# Redesigning a nanobody against a tetratricopeptide repeat protein

The starting design is a nanobody resting against the helices of a tetratricopeptide repeat-containing protein from Candidatus Chrysopegis kryptomonas.

Target: MPKEAVKIFEKIYETYPNTKEGMNSLFMLGFIHANELNDYKKAKIYYQKFIEKYPNSELATSAKFELENLGKEPEKIIQR

Starting nanobody: EVQLVESGGGLVQAGGSLRLSCVASGITLKDHILAWYRQPPGNERDWVATIFRTFTFYADSVKGRFTVSRDNAKNTLYLQMNSLEPEDTATYYCWDIKHGIWGQGTLVTVSS

Folding the sequences together gives this model.
């Protein structure tokens, strides 16, 4: 199921890279690999590509945060 | 128990509009990646739209006509379908990537 979502976002990004939807798709590729597939190697690649390609977007800060926190347990987020 | 229940389908004339709802129970939809898919009669399930936080994504065939949205307070996913065409005839399903679950579907029939 997550792999089907990856294919959708890859197609959107490859087809429309200079649109908001294309930009968001690349961010989603990093997010899905990190959080749904636990593939931190690929997640790192996607987030680094995002920062390189969209350095001035409002999502660049979010991509950098996600990159810095790859593989960390969400315990601090959910220990409420 | 986790459940997704679609509703709002029906028979509509070409050019018309429908709003589909997907109510979740047993999970909180906030921060989930949620999607609408549709299965035309005799065909495979096709992706329609996805929403995550404020991000929305649409299949080319529905861009400009369909709008996906979410009401976190009601734990409900919506699909507003405008300018409906006969090719939009399908059973529509909501889907949650995290749990890998589908609803029962709601049938939309668009007559010419």
């Amino acid at each position: 199921m997550p792999k089907e979502a990856v294919k959708i976002f890859e197609k959107i990004y490859e087809t429309y890279p200079n649109t908001k939807e294309g930009m968001n798709s690349l961010f989603m590729l990093g997010f899905i690999h990190a959080n749904e597939l636990n593939d931190y190697k690929k997640a790192k690649i996607y987030y680094q590509k995002f920062i390189e390609k969209y350095p001035n977007s409002e999502l660049a800060t979010s991509a950098k945060f996600e990159l810095e926190n790859l593989g960390k347990e969400p315990e601090k987020i959910i220990q409420r | 128990e986790v459940q997704l229940v679609e509703s709002g389908g029906g028979l509509v004339q070409a050019g018309g509009s429908l709003r589909l709802s997907c109510v979740a129970s047993g999970i909180t939809l906030k921060d989930h990646i949620l999607a609408w898919y549709r299965q035309p009669p005799g065909n495979e399930r096709d992706w329609v739209a996805t929403i995550f936080r404020t991000f929305t994504f649409y299949a080319d065939s529905v861009k400009g006509r369909f709008t996906v949205s979410r009401d976190n307070a009601k734990n409900t996913l919506y699909l507003q379908m405008n300018s409906l065409e006969p090719e939009d005839t399908a059973t529509y399903y909501c889907w949650d990537i995290k749990h890998g679950i589908w609803g029962q579907g709601t049938l939309v029939t668009v007559s010419s």

Numbering runs sequentially along each chain, without an antibody scheme. The nanobody's CDR1 and CDR2 cover a largely hydrophobic target patch including F9, M28, F31 and I32, while CDR3 reaches M1, P2 and E36. In the framework, W47 lies against target I8 and I12, and D60 hydrogen-bonds to target Y16.

All structures and binding changes here come from computation, not measurement. Each trial swaps nanobody residues in the current lead, the best design so far.

## F57W and I97N

Problem: F57 in CDR2 contacts target F9, I12, E21, N24, S25 and M28; I97 in CDR3 contacts P2 and E36. Would the model prefer F57W with I97N?

Solution: Yes, predicted binding improves, and both swaps carry forward. W57 keeps most of the packing and hydrogen-bonds to target S25 and the E21 backbone. N97 hydrogen-bonds to E36 and the P2 and A5 backbones. Either swap could help by satisfying polar groups.

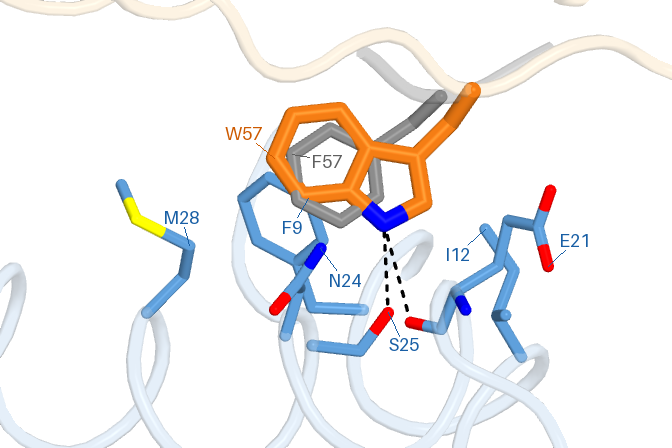
F57W is shown near target F9, E21, S25 and M28, with old side chains gray, new ones orange and target residues blue. Here and below, any dashes link polar atoms that lie close in one sampled model; the discussion ignores those that don't recur across predictions.

## F52R and G100N

Problem: F52 in CDR2 rests on target M28 and F31; G100 in CDR3 grazes M1. Is F52R with G100N predicted to be better, worse or tied?

Solution: Far worse, with no reliable docking. Arginine's charge may suit the hydrophobic patch poorly, though G100N could contribute.

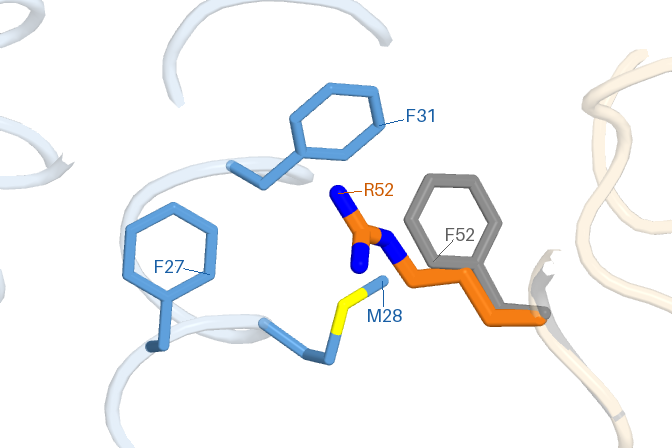
F52R is overlaid on the earlier pose, near target F27, M28 and F31.

## T50M and W57F

Problem: T50 in CDR2 skims target F9; W57 hydrogen-bonds to E21 and S25. Would T50M with W57F loosen the modelled grip?

Solution: Yes, it loosens. M50 packs against target I8 and F9, but F57 cannot make tryptophan's hydrogen bonds, a loss that may outweigh the added packing.

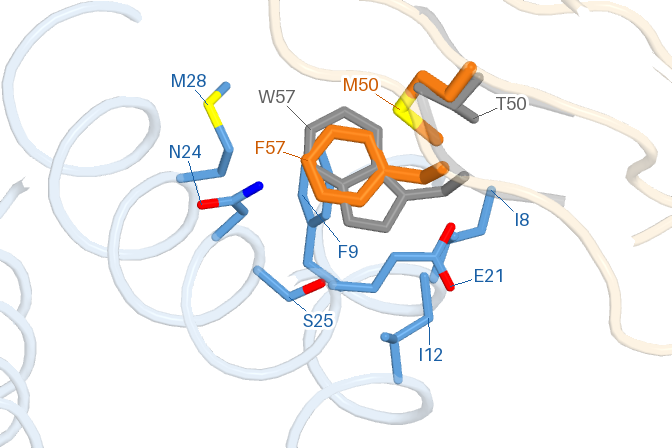
W57F and T50M appear with target I8, F9, E21 and S25.

## F52I

Problem: F52 contacts target M28 and F31. Does F52I alone raise predicted binding?

Solution: No, it falls sharply, and no dependable pose emerges. Isoleucine is also hydrophobic, so the flat ring's shape probably matters.

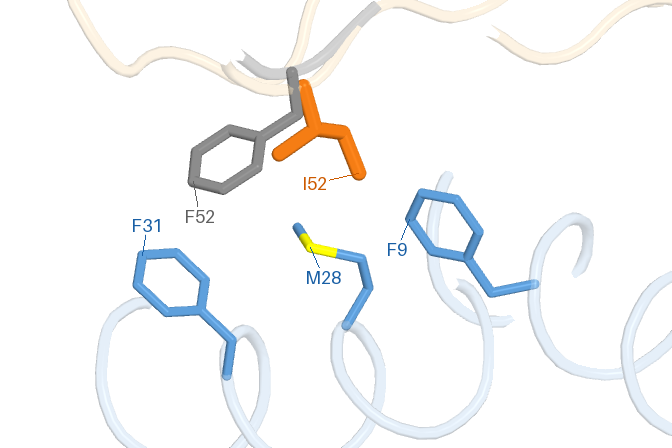
F52I is overlaid on the earlier pose, near target F9, M28 and F31.

## I33W and N97V

Problem: I33 in CDR1 touches target F9, M28 and I32; N97 hydrogen-bonds to P2, A5 and E36. Does I33W with N97V weaken the computed interaction?

Solution: Yes, greatly, and the placement becomes uncertain. Tryptophan may crowd the patch, and valine's side chain cannot hydrogen-bond; either could be responsible.

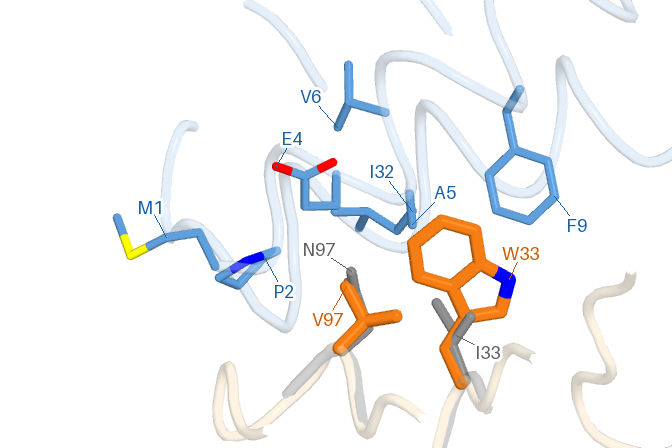
N97V and I33W are overlaid on the earlier pose, near target P2, A5, F9 and I32.

## F52L and G100F

Problem: F52 lies against target M28 and F31; G100 hardly reaches M1. Would the model favor F52L with G100F?

Solution: No, the current lead is predicted to bind far better. The variant finds no convincing pose, perhaps through losing the ring at 52 or glycine's flexibility at 100.

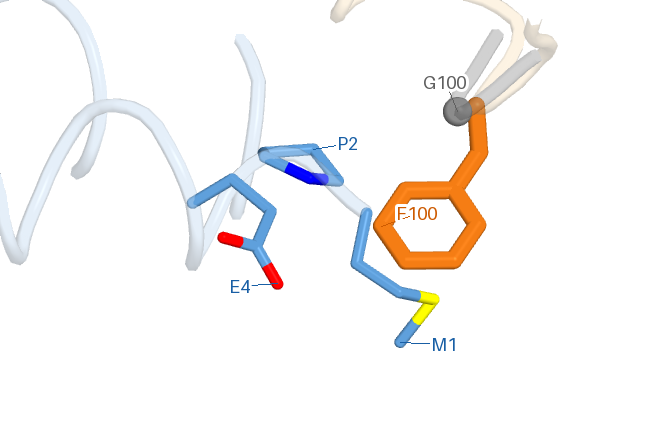
G100F is overlaid on the earlier pose, near target M1, P2 and E4.

## W57F

Problem: W57 packs around target F9, I12 and M28 and hydrogen-bonds to E21 and S25. Is W57F alone predicted to be better, worse or tied?

Solution: Worse. F57 retains much of the packing but neither hydrogen bond, and nanobody N97 loses its bonds to the target backbone. This isolates a benefit from tryptophan, plausibly through its ring NH.

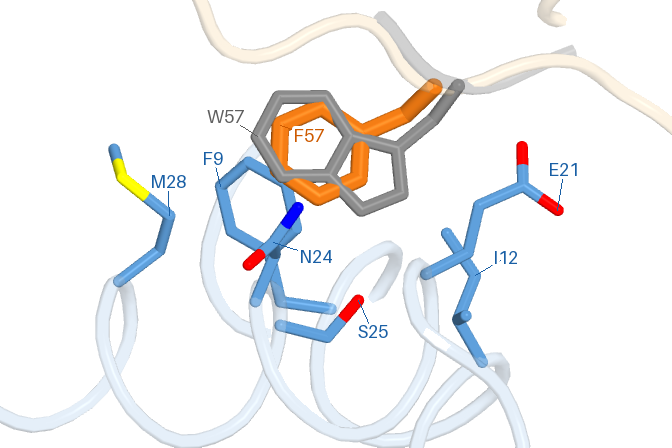
W57F appears with target F9, I12, E21, S25 and M28.

## F55M

Problem: F55 in CDR2 touches target N24 and L59. Would F55M cost the nanobody grip in the model?

Solution: No, the predicted grip tightens, and M55 joins the current lead. It contacts target N24 and M28, while nanobody K63 regains a salt bridge with E21. A flexible chain may fit here more easily than a rigid ring.

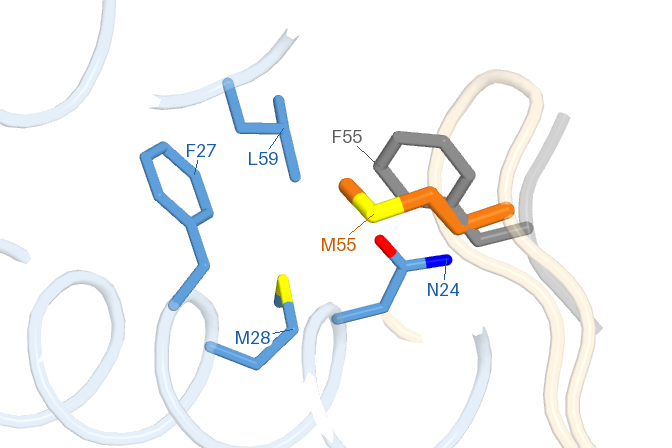
F55M appears with target N24, F27, M28 and L59.

## L29I and T56E

Problem: L29 in CDR1 has no lasting target contact; T56 in CDR2 brushes E21. Does L29I with T56E improve predicted binding?

Solution: No, it stays about the same, and neither swap is kept. Both new side chains remain largely outside the interface, which probably explains the tie.

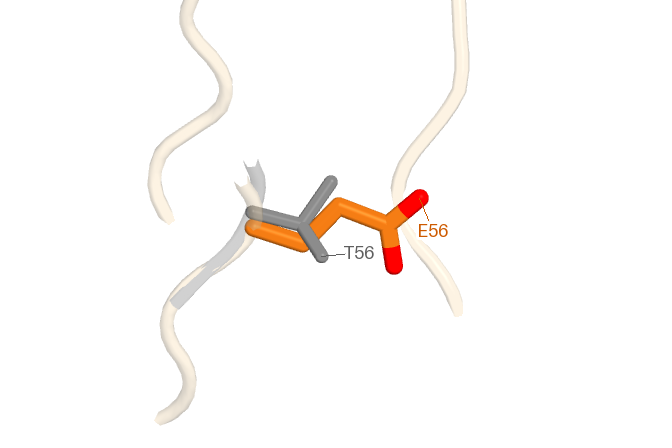
T56E is shown, with no target residue close enough to draw.

## I33V

Problem: I33 sits against target M28 and I32. Does I33V weaken the modelled interaction?

Solution: No, it is essentially unaffected, so I33 stays. V33 contacts target F9 and I32, suggesting that either compact, branched side chain fits.

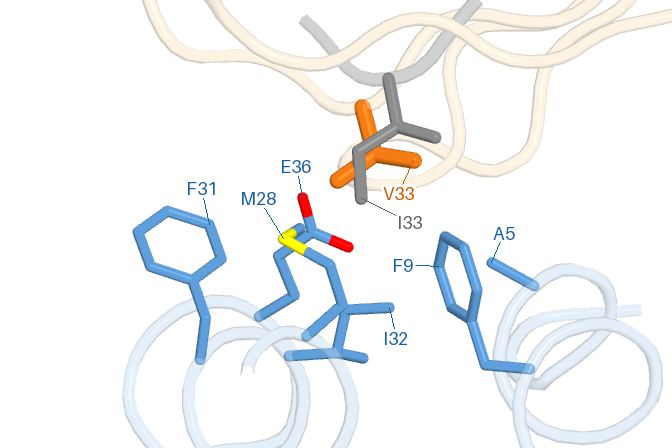
I33V appears with target F9, M28, F31 and I32.

## R53P and M55P

Problem: In CDR2, R53 grazes target F31, and M55 contacts N24 and M28. Would the model prefer R53P with M55P?

Solution: No, predicted binding is far poorer, without a trustworthy pose. Proline restricts the backbone, so these swaps may distort the loop carrying nanobody F52 and W57.

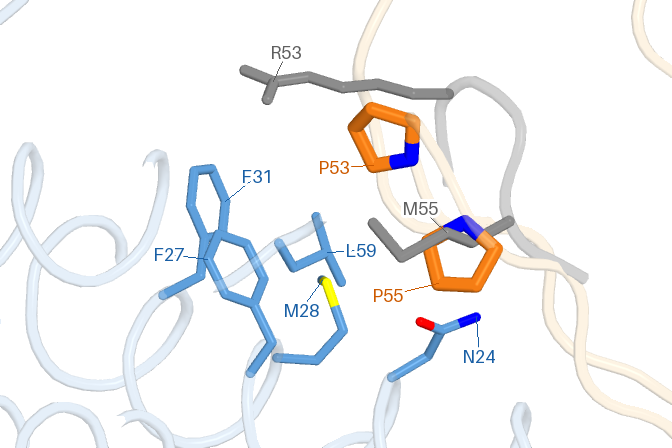
M55P and R53P are overlaid on the earlier pose, near target N24, M28 and F31.

## F52L and N97L

Problem: F52 covers target M28 and F31; N97 hydrogen-bonds to E36. Is F52L with N97L predicted to be better, worse or tied?

Solution: Far worse. L52 still touches target M28 and F31, while L97 contacts P2 and E36 without the hydrogen bond. Losing either the ring or that bond could matter.

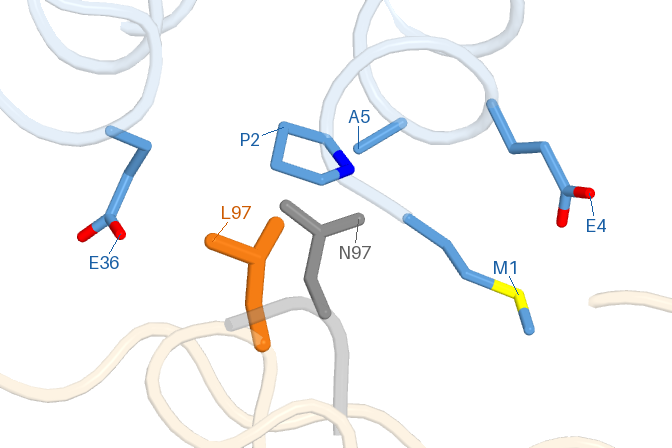
N97L appears with target P2, A5 and E36.

## F52W and T56Y

Problem: F52 meets target M28 and F31; T56 skims E21. Would F52W with T56Y loosen the predicted grip?

Solution: Yes, substantially. W52 adds contact with target F27, Y56 stays peripheral, and nanobody K63 loses its salt bridge to E21. The larger ring may fit poorly, although this pair does not isolate it.

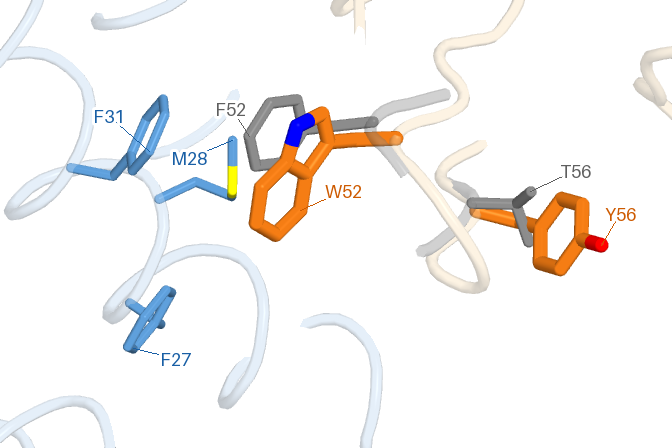
F52W and T56Y appear with target F27, M28 and F31.

## W57R

Problem: W57 spans target F9, I12 and M28 and the polar E21, N24 and S25. Does W57R raise computed binding?

Solution: No, it drops steeply, leaving no credible pose. Arginine can donate hydrogen bonds, but probably cannot replace the broad ring against the hydrophobic residues.

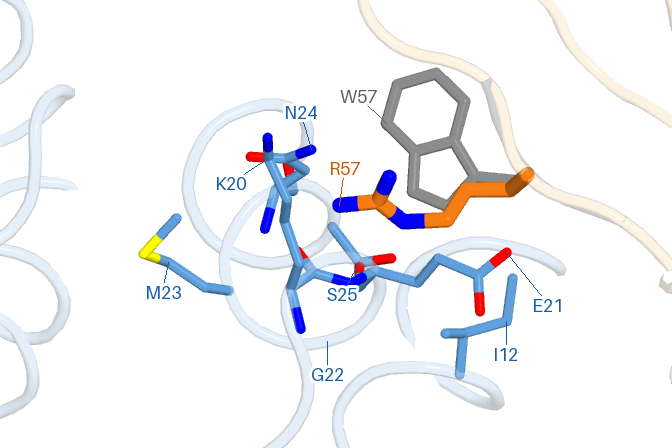
W57R is overlaid on the earlier pose, near target I12, E21, N24 and S25.

## L29I and W95M

Problem: L29 makes no consistent target contact; W95 in CDR3 leans on target E4. Does L29I with W95M weaken the predicted interaction?

Solution: No, it tightens, and both swaps carry forward. M95 packs against target M1, a nonpolar partner, while I29 still lacks steady contact. W95M is therefore the likelier cause, though it is not tested alone.

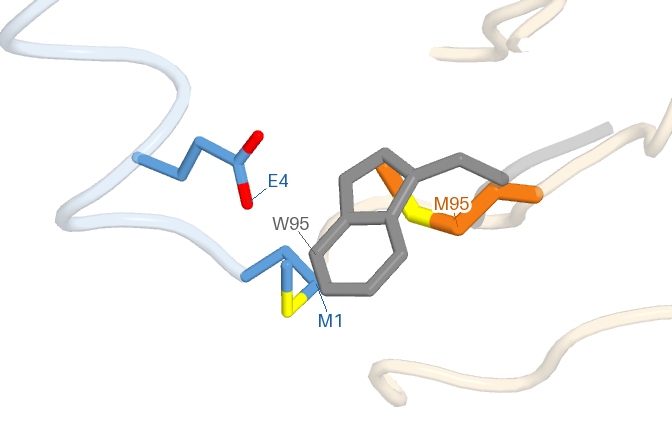
W95M appears with target M1 and E4.

## F52L and N97Y

Problem: F52 contacts target M28 and F31; N97 hydrogen-bonds to E36 and, backbone to backbone, to M1. Would the model favor F52L with N97Y?

Solution: No, the current lead is expected to bind far better. The variant cannot be placed reliably; tyrosine's bulk or the missing ring at 52 could be why.

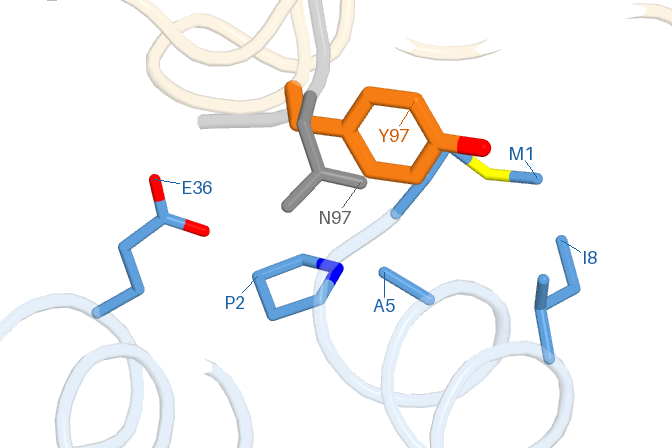
N97Y is overlaid on the earlier pose, near target M1, P2, A5 and E36.

## F52L

Problem: F52 rests against target M28 and F31. Is F52L alone predicted to be better, worse or tied?

Solution: Far worse. L52 keeps both partners, so the contacts do not explain the drop; ring shape may. F52L could thus account for the losses in the pairs containing it, leaving its companion swaps unresolved.

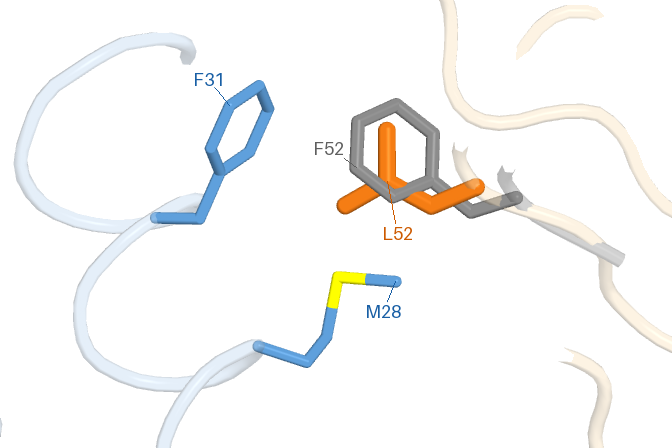
F52L appears with target M28 and F31.

## The resulting design

The overall best carries L29I, F55M, F57W, W95M and I97N. It has a confidently modelled interface and is predicted to bind far better than the start.

Final nanobody: EVQLVESGGGLVQAGGSLRLSCVASGITIKDHILAWYRQPPGNERDWVATIFRTMTWYADSVKGRFTVSRDNAKNTLYLQMNSLEPEDTATYYCMDNKHGIWGQGTLVTVSS

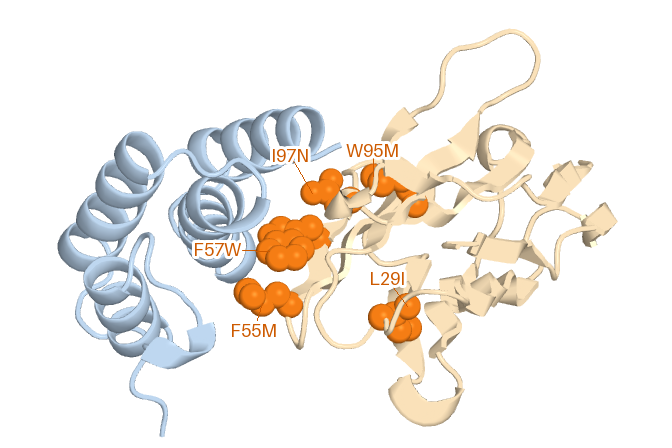
The whole final complex shows the target in pale blue, the nanobody in pale orange and side chains changed from the start as orange spheres.

## What this target wants

The predictions favor an interface built on CDR2. Nanobody position 52 needs phenylalanine against target M28 and F31. Position 57 does best with tryptophan, which combines hydrophobic packing with hydrogen bonds to target E21 and S25. Methionine suits 55, and isoleucine or valine suits 33.

Near the target's N-terminus, the favored design places M95 against target M1 and lets N97 hydrogen-bond to E36, though neither swap is isolated. Framework W47, D60 and W102 also contact the target but remain untested.

The predictions argue against aliphatic replacements at 52 and arginine at 57. Paired swaps suggest, less firmly, avoiding arginine or tryptophan at 52, tryptophan at 33, and prolines at 53 and 55.